The target is an ACT domain-containing protein from Archaea, and the sequence used here may be a single domain of it. The site combines a helical stretch, a short turn containing a proline, and neighbouring strands and loops. The binder is a nanobody of 114 residues. All structures and outcomes described here are computed predictions, and none comes from an assay.

Target sequence: MSYIEKISIAEATRRVIWARPLLLDALKQNVVNYKALAELIAHDVEKLLADHTKISIDSIQAAIMRYSNDLKQEKSRLEEKIGRVIAGTVLELKNDLIVVTIKEEAFLKHREGIFTLVGDARFFHLIQGNSTFTIIADQGLEQKMLSTFTPEQVIQLTGDQSGLVLISPEEIIDIPGVASYLHSLLAHHSINITQALSCYKDTILIVDRREALQAYSLLEEQILRFRKLSRS

Starting nanobody: QVQLVETGGGLVQPGGSLRLSCTASGFSVSTKSMTWYRQAPGKQRELVAVILKDDDATNYTDSVRGRFTISRDNTKNMVYLQMNSLKPEDTAVYYCNVAFGGSWGQGTQVTVSS

The two are predicted to dock like this:
């Protein structure tokens, strides 16, 4: 007889649902047929229960219903925290940006030239990827960028970008979902994000300049709405 | 409206030469750094050559340095790529663009084959 940790039907059900983020989100919205879901996940729940001779769809369904109620309460508390962060956020718009992606070896070869760019820039971010570096800078630096890097060192050049700089309260560091909310807001309006980054309490979203005013208005509208709700 | 039309491609034997032309409209090539890119079948588009707006300084990817020359004629509003000593690995569709430009023309096919 193998020793297997005994877990409840409720715990097994939560583990199966937790592994499926889209289903978890649907439960939080209270838009799921609980019996249909119980039937869908029954085998997965049974796999987690070593001694399961008395497991019924009804018991799984009941576990789903209880978990759904807990998730809805958790969602409400989290939404309040996200709203407070957004209400305390200051939004800035930086226009006339370029994005340059280079190979890793180009950074190592041109390290001092890149640091010179920082001194001349009004807006500068350097992001290390797995085998690449991305530089985001104001467009006035395009000549220096093109003279610093040879064509074989350059992976991509993207111009006419704008930066949405969100300066948030420090609580953003510890509150999940703020970044997801901001990205989803822009995505729902079909605004592509060329580059996204954060540094401490700052969130920076790079978008095409043609979409920048719309993106700014959407974000500012939400900031003002949450500020109004916080005062009432 | 910014438009870039590439011409001058064709079939050429190894060691041969071609001159690609890029006709620009909607802006002056004198006010922009200009580029040539190429895209071989199954590969991503790669930057090949640059000519800078302020001083006409040029730069090239290593595989074409010494064989290709980018230039421009501000009077005709055109950019050129002179390609000498062509090799089979130069086979690609060639595109011109403004440096940091977001719109691409149809390109011009260069095929180097015996």

Residues are numbered sequentially along each chain, without an antibody numbering scheme. At the start, the binder's F100 in CDR3 lies against the target's strands and adjoining helix. In CDR2, L52 meets target Q143, L146 and S147, D54 meets Q143, and N59 meets T150 and P151. From the framework, L47 rests on target P151 and V154, while D62 makes a backbone hydrogen bond to target E152 despite their like charges. Each round tests one swap on the best design so far, called the baseline.

Round 1 makes the swap N59->D in CDR2, which is predicted to weaken binding greatly. The asparagine rests against target T150 and P151, whereas the aspartate variant cannot be placed reliably on the target. The two side chains are almost the same shape, so the likely cost is a negative charge partly shielded from water with no positive partner.

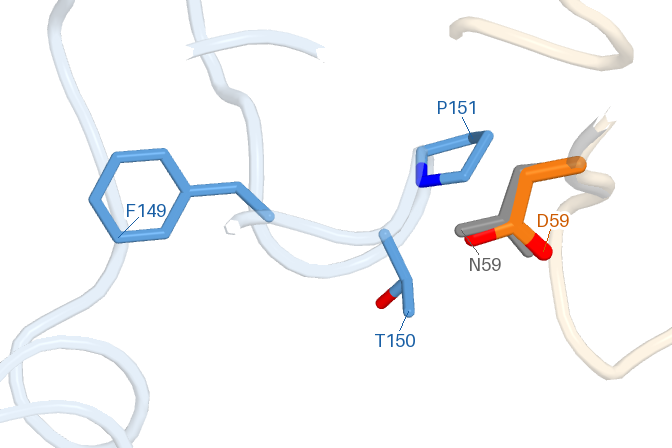
N59->D laid onto the earlier design's pose, with the old side chain gray, the new one orange, and target F149, T150 and P151 blue. These views use one predicted model apiece and draw its polar contacts as dashes; the text goes by what most predictions agree on, which may be fewer bonds.

Round 2 tries F100->L in CDR3 and gives a far poorer predicted binder. The phenylalanine contacts target I98, V100, E142, L146, L157, T158 and G159, and its backbone hydrogen-bonds to that of G159. With leucine, no dependable binding arrangement emerges. Leucine is also hydrophobic, which suggests that the size and flat face of the ring matter.

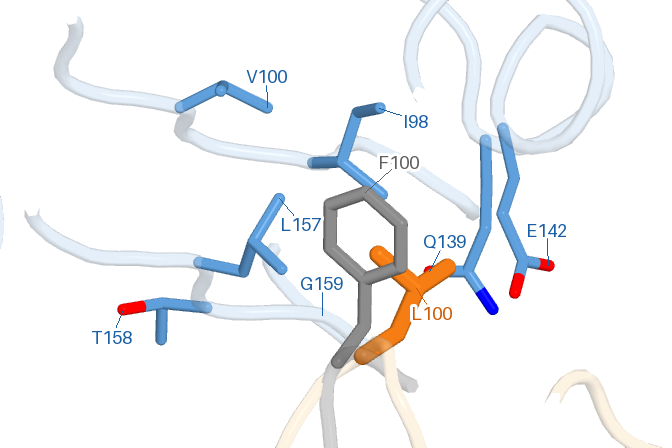
F100->L among target I98, V100, Q139, E142, L157, T158 and G159.

In round 3, K53->L in CDR2 is expected to reduce affinity sharply. The lysine only grazes target Q143, yet the leucine variant has no convincing position on the target. So faint a contact does not explain so large a loss.

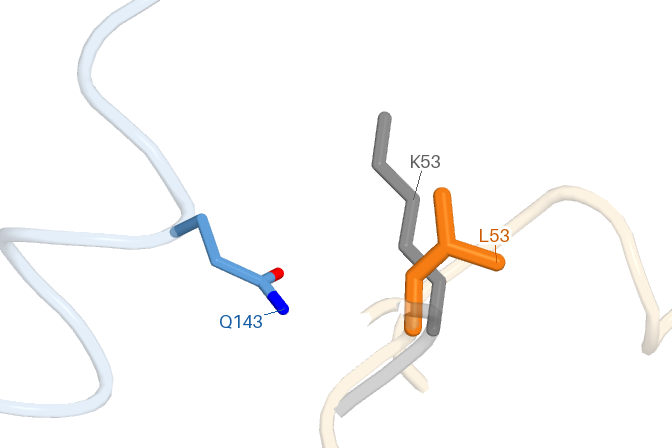
K53->L laid onto the earlier design's pose, beside target Q143.

Round 4 introduces S33->N in CDR1, and this is expected to enhance affinity. Serine scarcely reaches target E142, Q143 and L146. Asparagine hydrogen-bonds to the first two and sits against the third. Its longer side chain ends in an amide that can both donate and accept hydrogen bonds, which probably suits this polar face of the helix. Although binder L52 and D54 lose their contacts with target Q143, the design with N33 becomes the baseline.

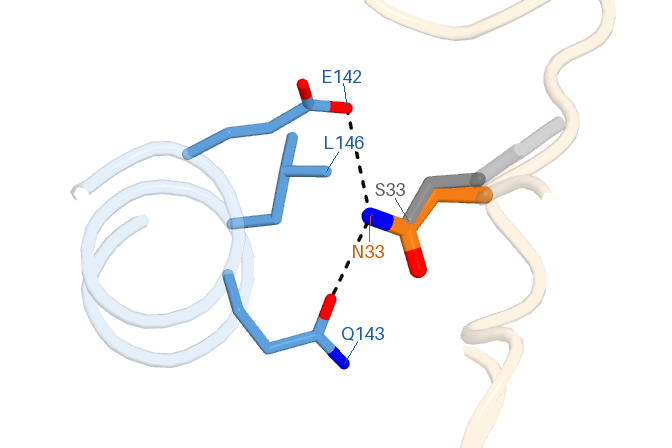
S33->N with target E142, Q143 and L146.

Round 5 tests N59->D on this new baseline, and the swap is again predicted to be very harmful. Where asparagine lies against target T150 and P151, aspartate leaves the placement of the binder uncertain. The hydrogen bonds gained in CDR1 apparently cannot compensate.

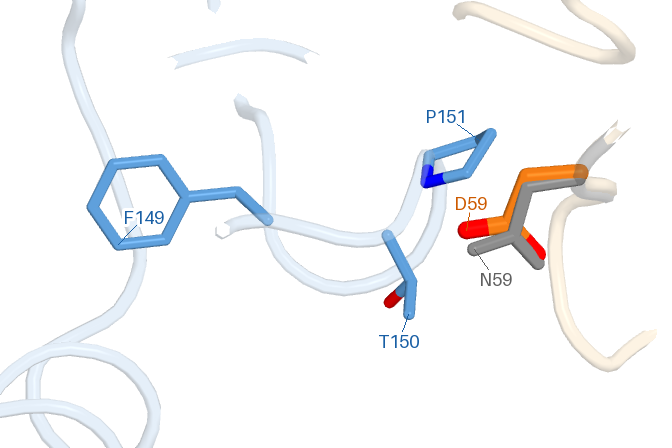
N59->D laid onto the earlier design's pose, near target F149, T150 and P151.

Round 6 tries N59->T, which is predicted to be harmless but brings no gain. Threonine keeps the contact with target P151 and gives up the one with T150. That a neutral residue of different shape is tolerated supports the idea that aspartate's problem is its charge. The baseline keeps N59.

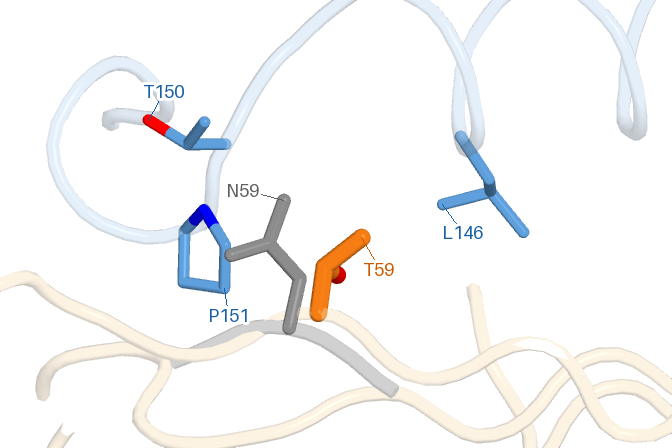
N59->T with target L146, T150 and P151.

In round 7, N33->F is predicted to weaken binding severely. A phenyl ring cannot replace the asparagine's hydrogen bonds to target E142 and Q143, and no trustworthy complex is obtained. The ring may also be too bulky to fit against the helix, even with the target's hydrophobic L146 nearby.

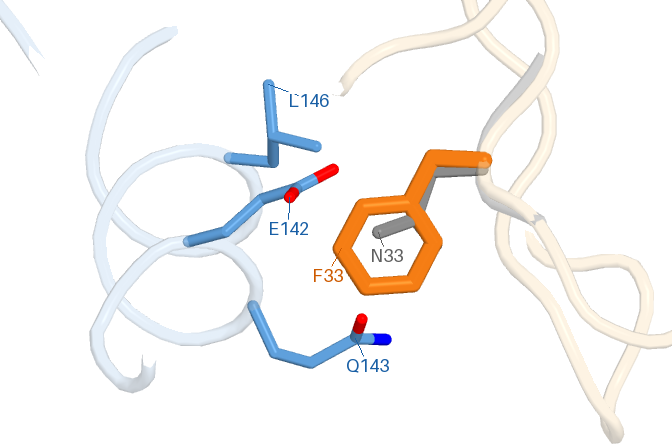
N33->F laid onto the earlier design's pose, facing target E142, Q143 and L146.

Round 8 brings V50->T in CDR2, and the result is a much poorer predicted binder. Valine just brushes target P151, and threonine holds no consistent contact with the target. That small difference hardly accounts for the outcome. Because the swap replaces a methyl group with a hydroxyl, one possibility is that the position needs to stay nonpolar, perhaps to support the binder's own surface.

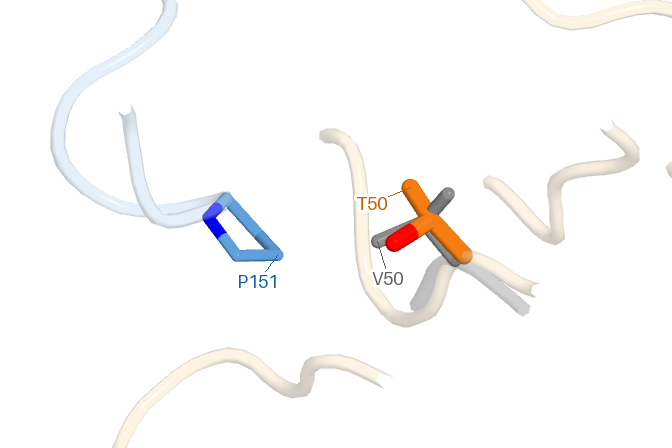
V50->T next to target P151.

Round 9 makes F100->T, a swap expected to reduce affinity greatly. Threonine retains the backbone hydrogen bond to target G159 and still touches E142, L157 and G159, but it loses I98, V100, L146 and T158. Elsewhere, binder L47 parts from target V154, and binder D62 no longer rests against target E152. The backbone bond seems insufficient without a side chain that covers the hydrophobic patch.

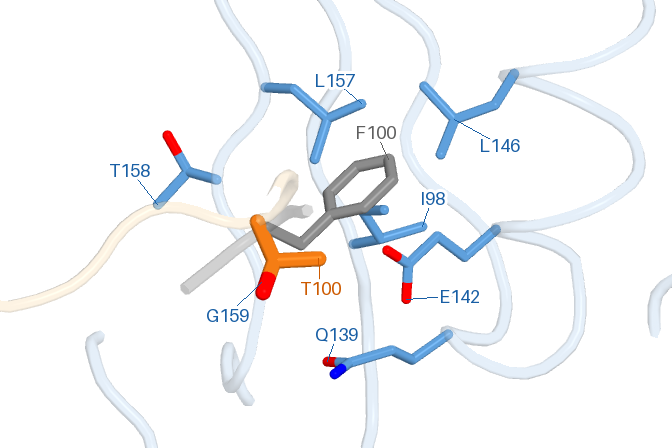
F100->T among target I98, Q139, E142, L146, L157, T158 and G159.

In round 10, K53->R leaves predicted affinity essentially unchanged. Arginine lies against target Q143 and hydrogen-bonds to it, where lysine makes only a glancing contact. However, binder D62 loses its backbone hydrogen bond to target E152, so gain and loss may cancel. Together with the leucine result, this suggests a preference for a long, positively charged side chain. K53 stays in the baseline.

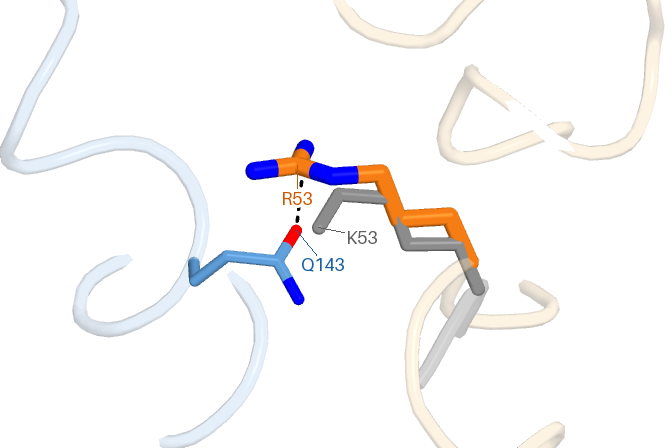
K53->R beside target Q143.

Round 11 introduces G102->N in CDR3, which is predicted to strengthen binding. Glycine has no lasting contact with the target, whereas asparagine hydrogen-bonds to the backbone of target G159. Binder F100 already pairs with that residue, so the new bond plausibly gives CDR3 a second hold on the same loop. Binder K53 also settles against target Q143. N102 is carried forward with N33.

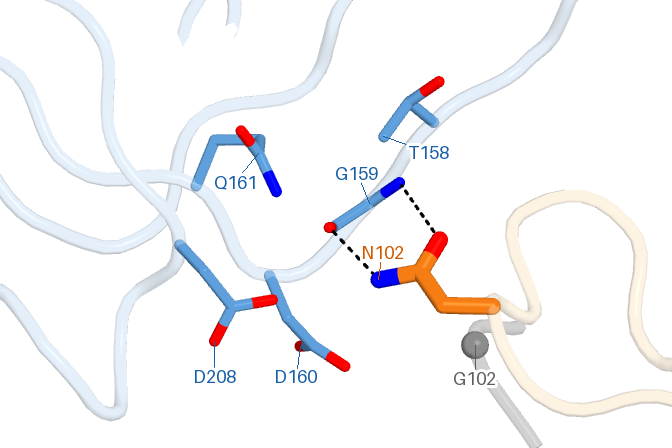
G102->N with target T158, G159, D160, Q161 and D208.

Round 12 tests F100->R, and it is predicted to be highly harmful. The ring's broad set of contacts gives way to a complex with no reliable arrangement. Arginine is large and the acidic target E142 is close, but its charge is probably ill suited to a patch lined by target I98, V100, L146 and L157.

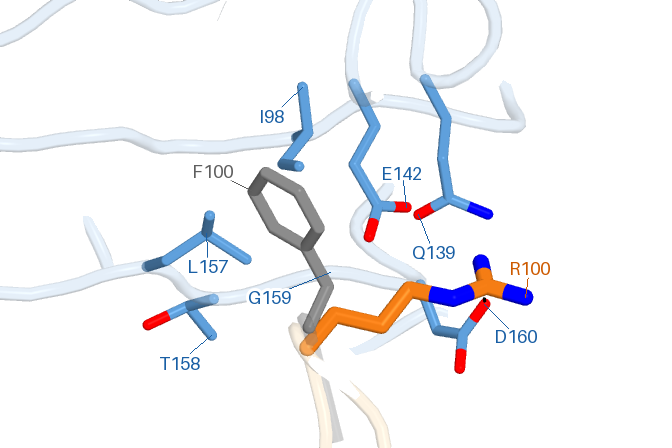
F100->R among target I98, Q139, E142, L157, T158, G159 and D160.

In round 13, N33->H is expected to reduce affinity by a wide margin. Histidine touches target Q143 and L146 but makes neither of the asparagine's hydrogen bonds. The surrounding interface shifts too: binder V50 moves from target P151 to L146, binder L52 and D54 regain target Q143 as K53 leaves it, and binder T61 loses target P151. The missing bonds and the bulk of the ring are likely causes, in keeping with the phenylalanine result.

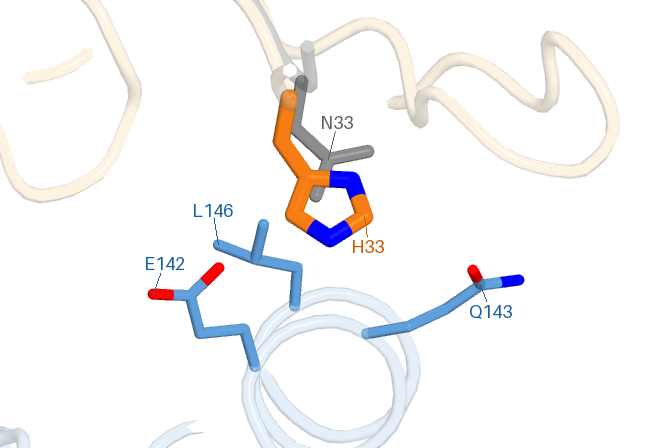
N33->H with target E142, Q143 and L146.

Round 14 tries V50->S and yields a far poorer predicted binder. In this baseline the valine sits against target P151, while the serine variant cannot be positioned with confidence. Serine and threonine both trade nonpolar surface for a hydroxyl, and since threonine keeps the size of valine, polarity is the more likely shared problem.

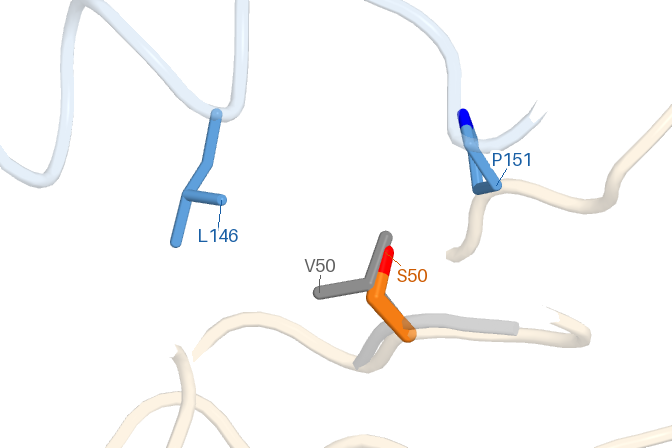
V50->S laid onto the earlier design's pose, near target L146 and P151.

The best design overall comes from round 11 and carries S33->N and G102->N. It is a far better predicted binder than the starting nanobody, and its interface is modelled with confidence.

Final nanobody: QVQLVETGGGLVQPGGSLRLSCTASGFSVSTKNMTWYRQAPGKQRELVAVILKDDDATNYTDSVRGRFTISRDNTKNMVYLQMNSLKPEDTAVYYCNVAFGNSWGQGTQVTVSS

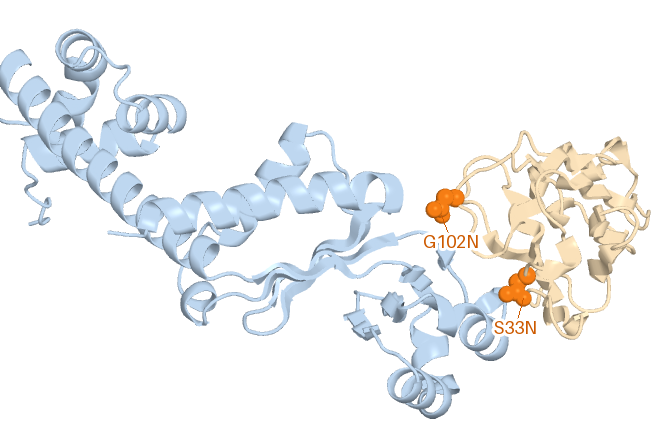
The whole final complex, with the target pale blue, the binder pale orange, and the side chains from S33->N and G102->N as orange spheres.

Against this target, the predictions favor phenylalanine at binder position 100, covering target I98, V100, L146 and L157 while its backbone pairs with G159. They also favor two compact amides on the binder: N33 to bond with target E142 and Q143, and N102 to bond with the backbone of target G159. Beside target P151, they prefer nonpolar valine at binder position 50 and a neutral asparagine or threonine at 59, while position 53 accepts lysine or arginine. The binder's framework residues L47, T61 and D62 complete the interface around target P151, E152 and V154, though no swap tests them.

The changes to avoid in the binder, as predicted, are a smaller or charged side chain at 100, a ring at 33, a negative charge at 59, a small hydroxyl-bearing residue at 50, and leucine at 53.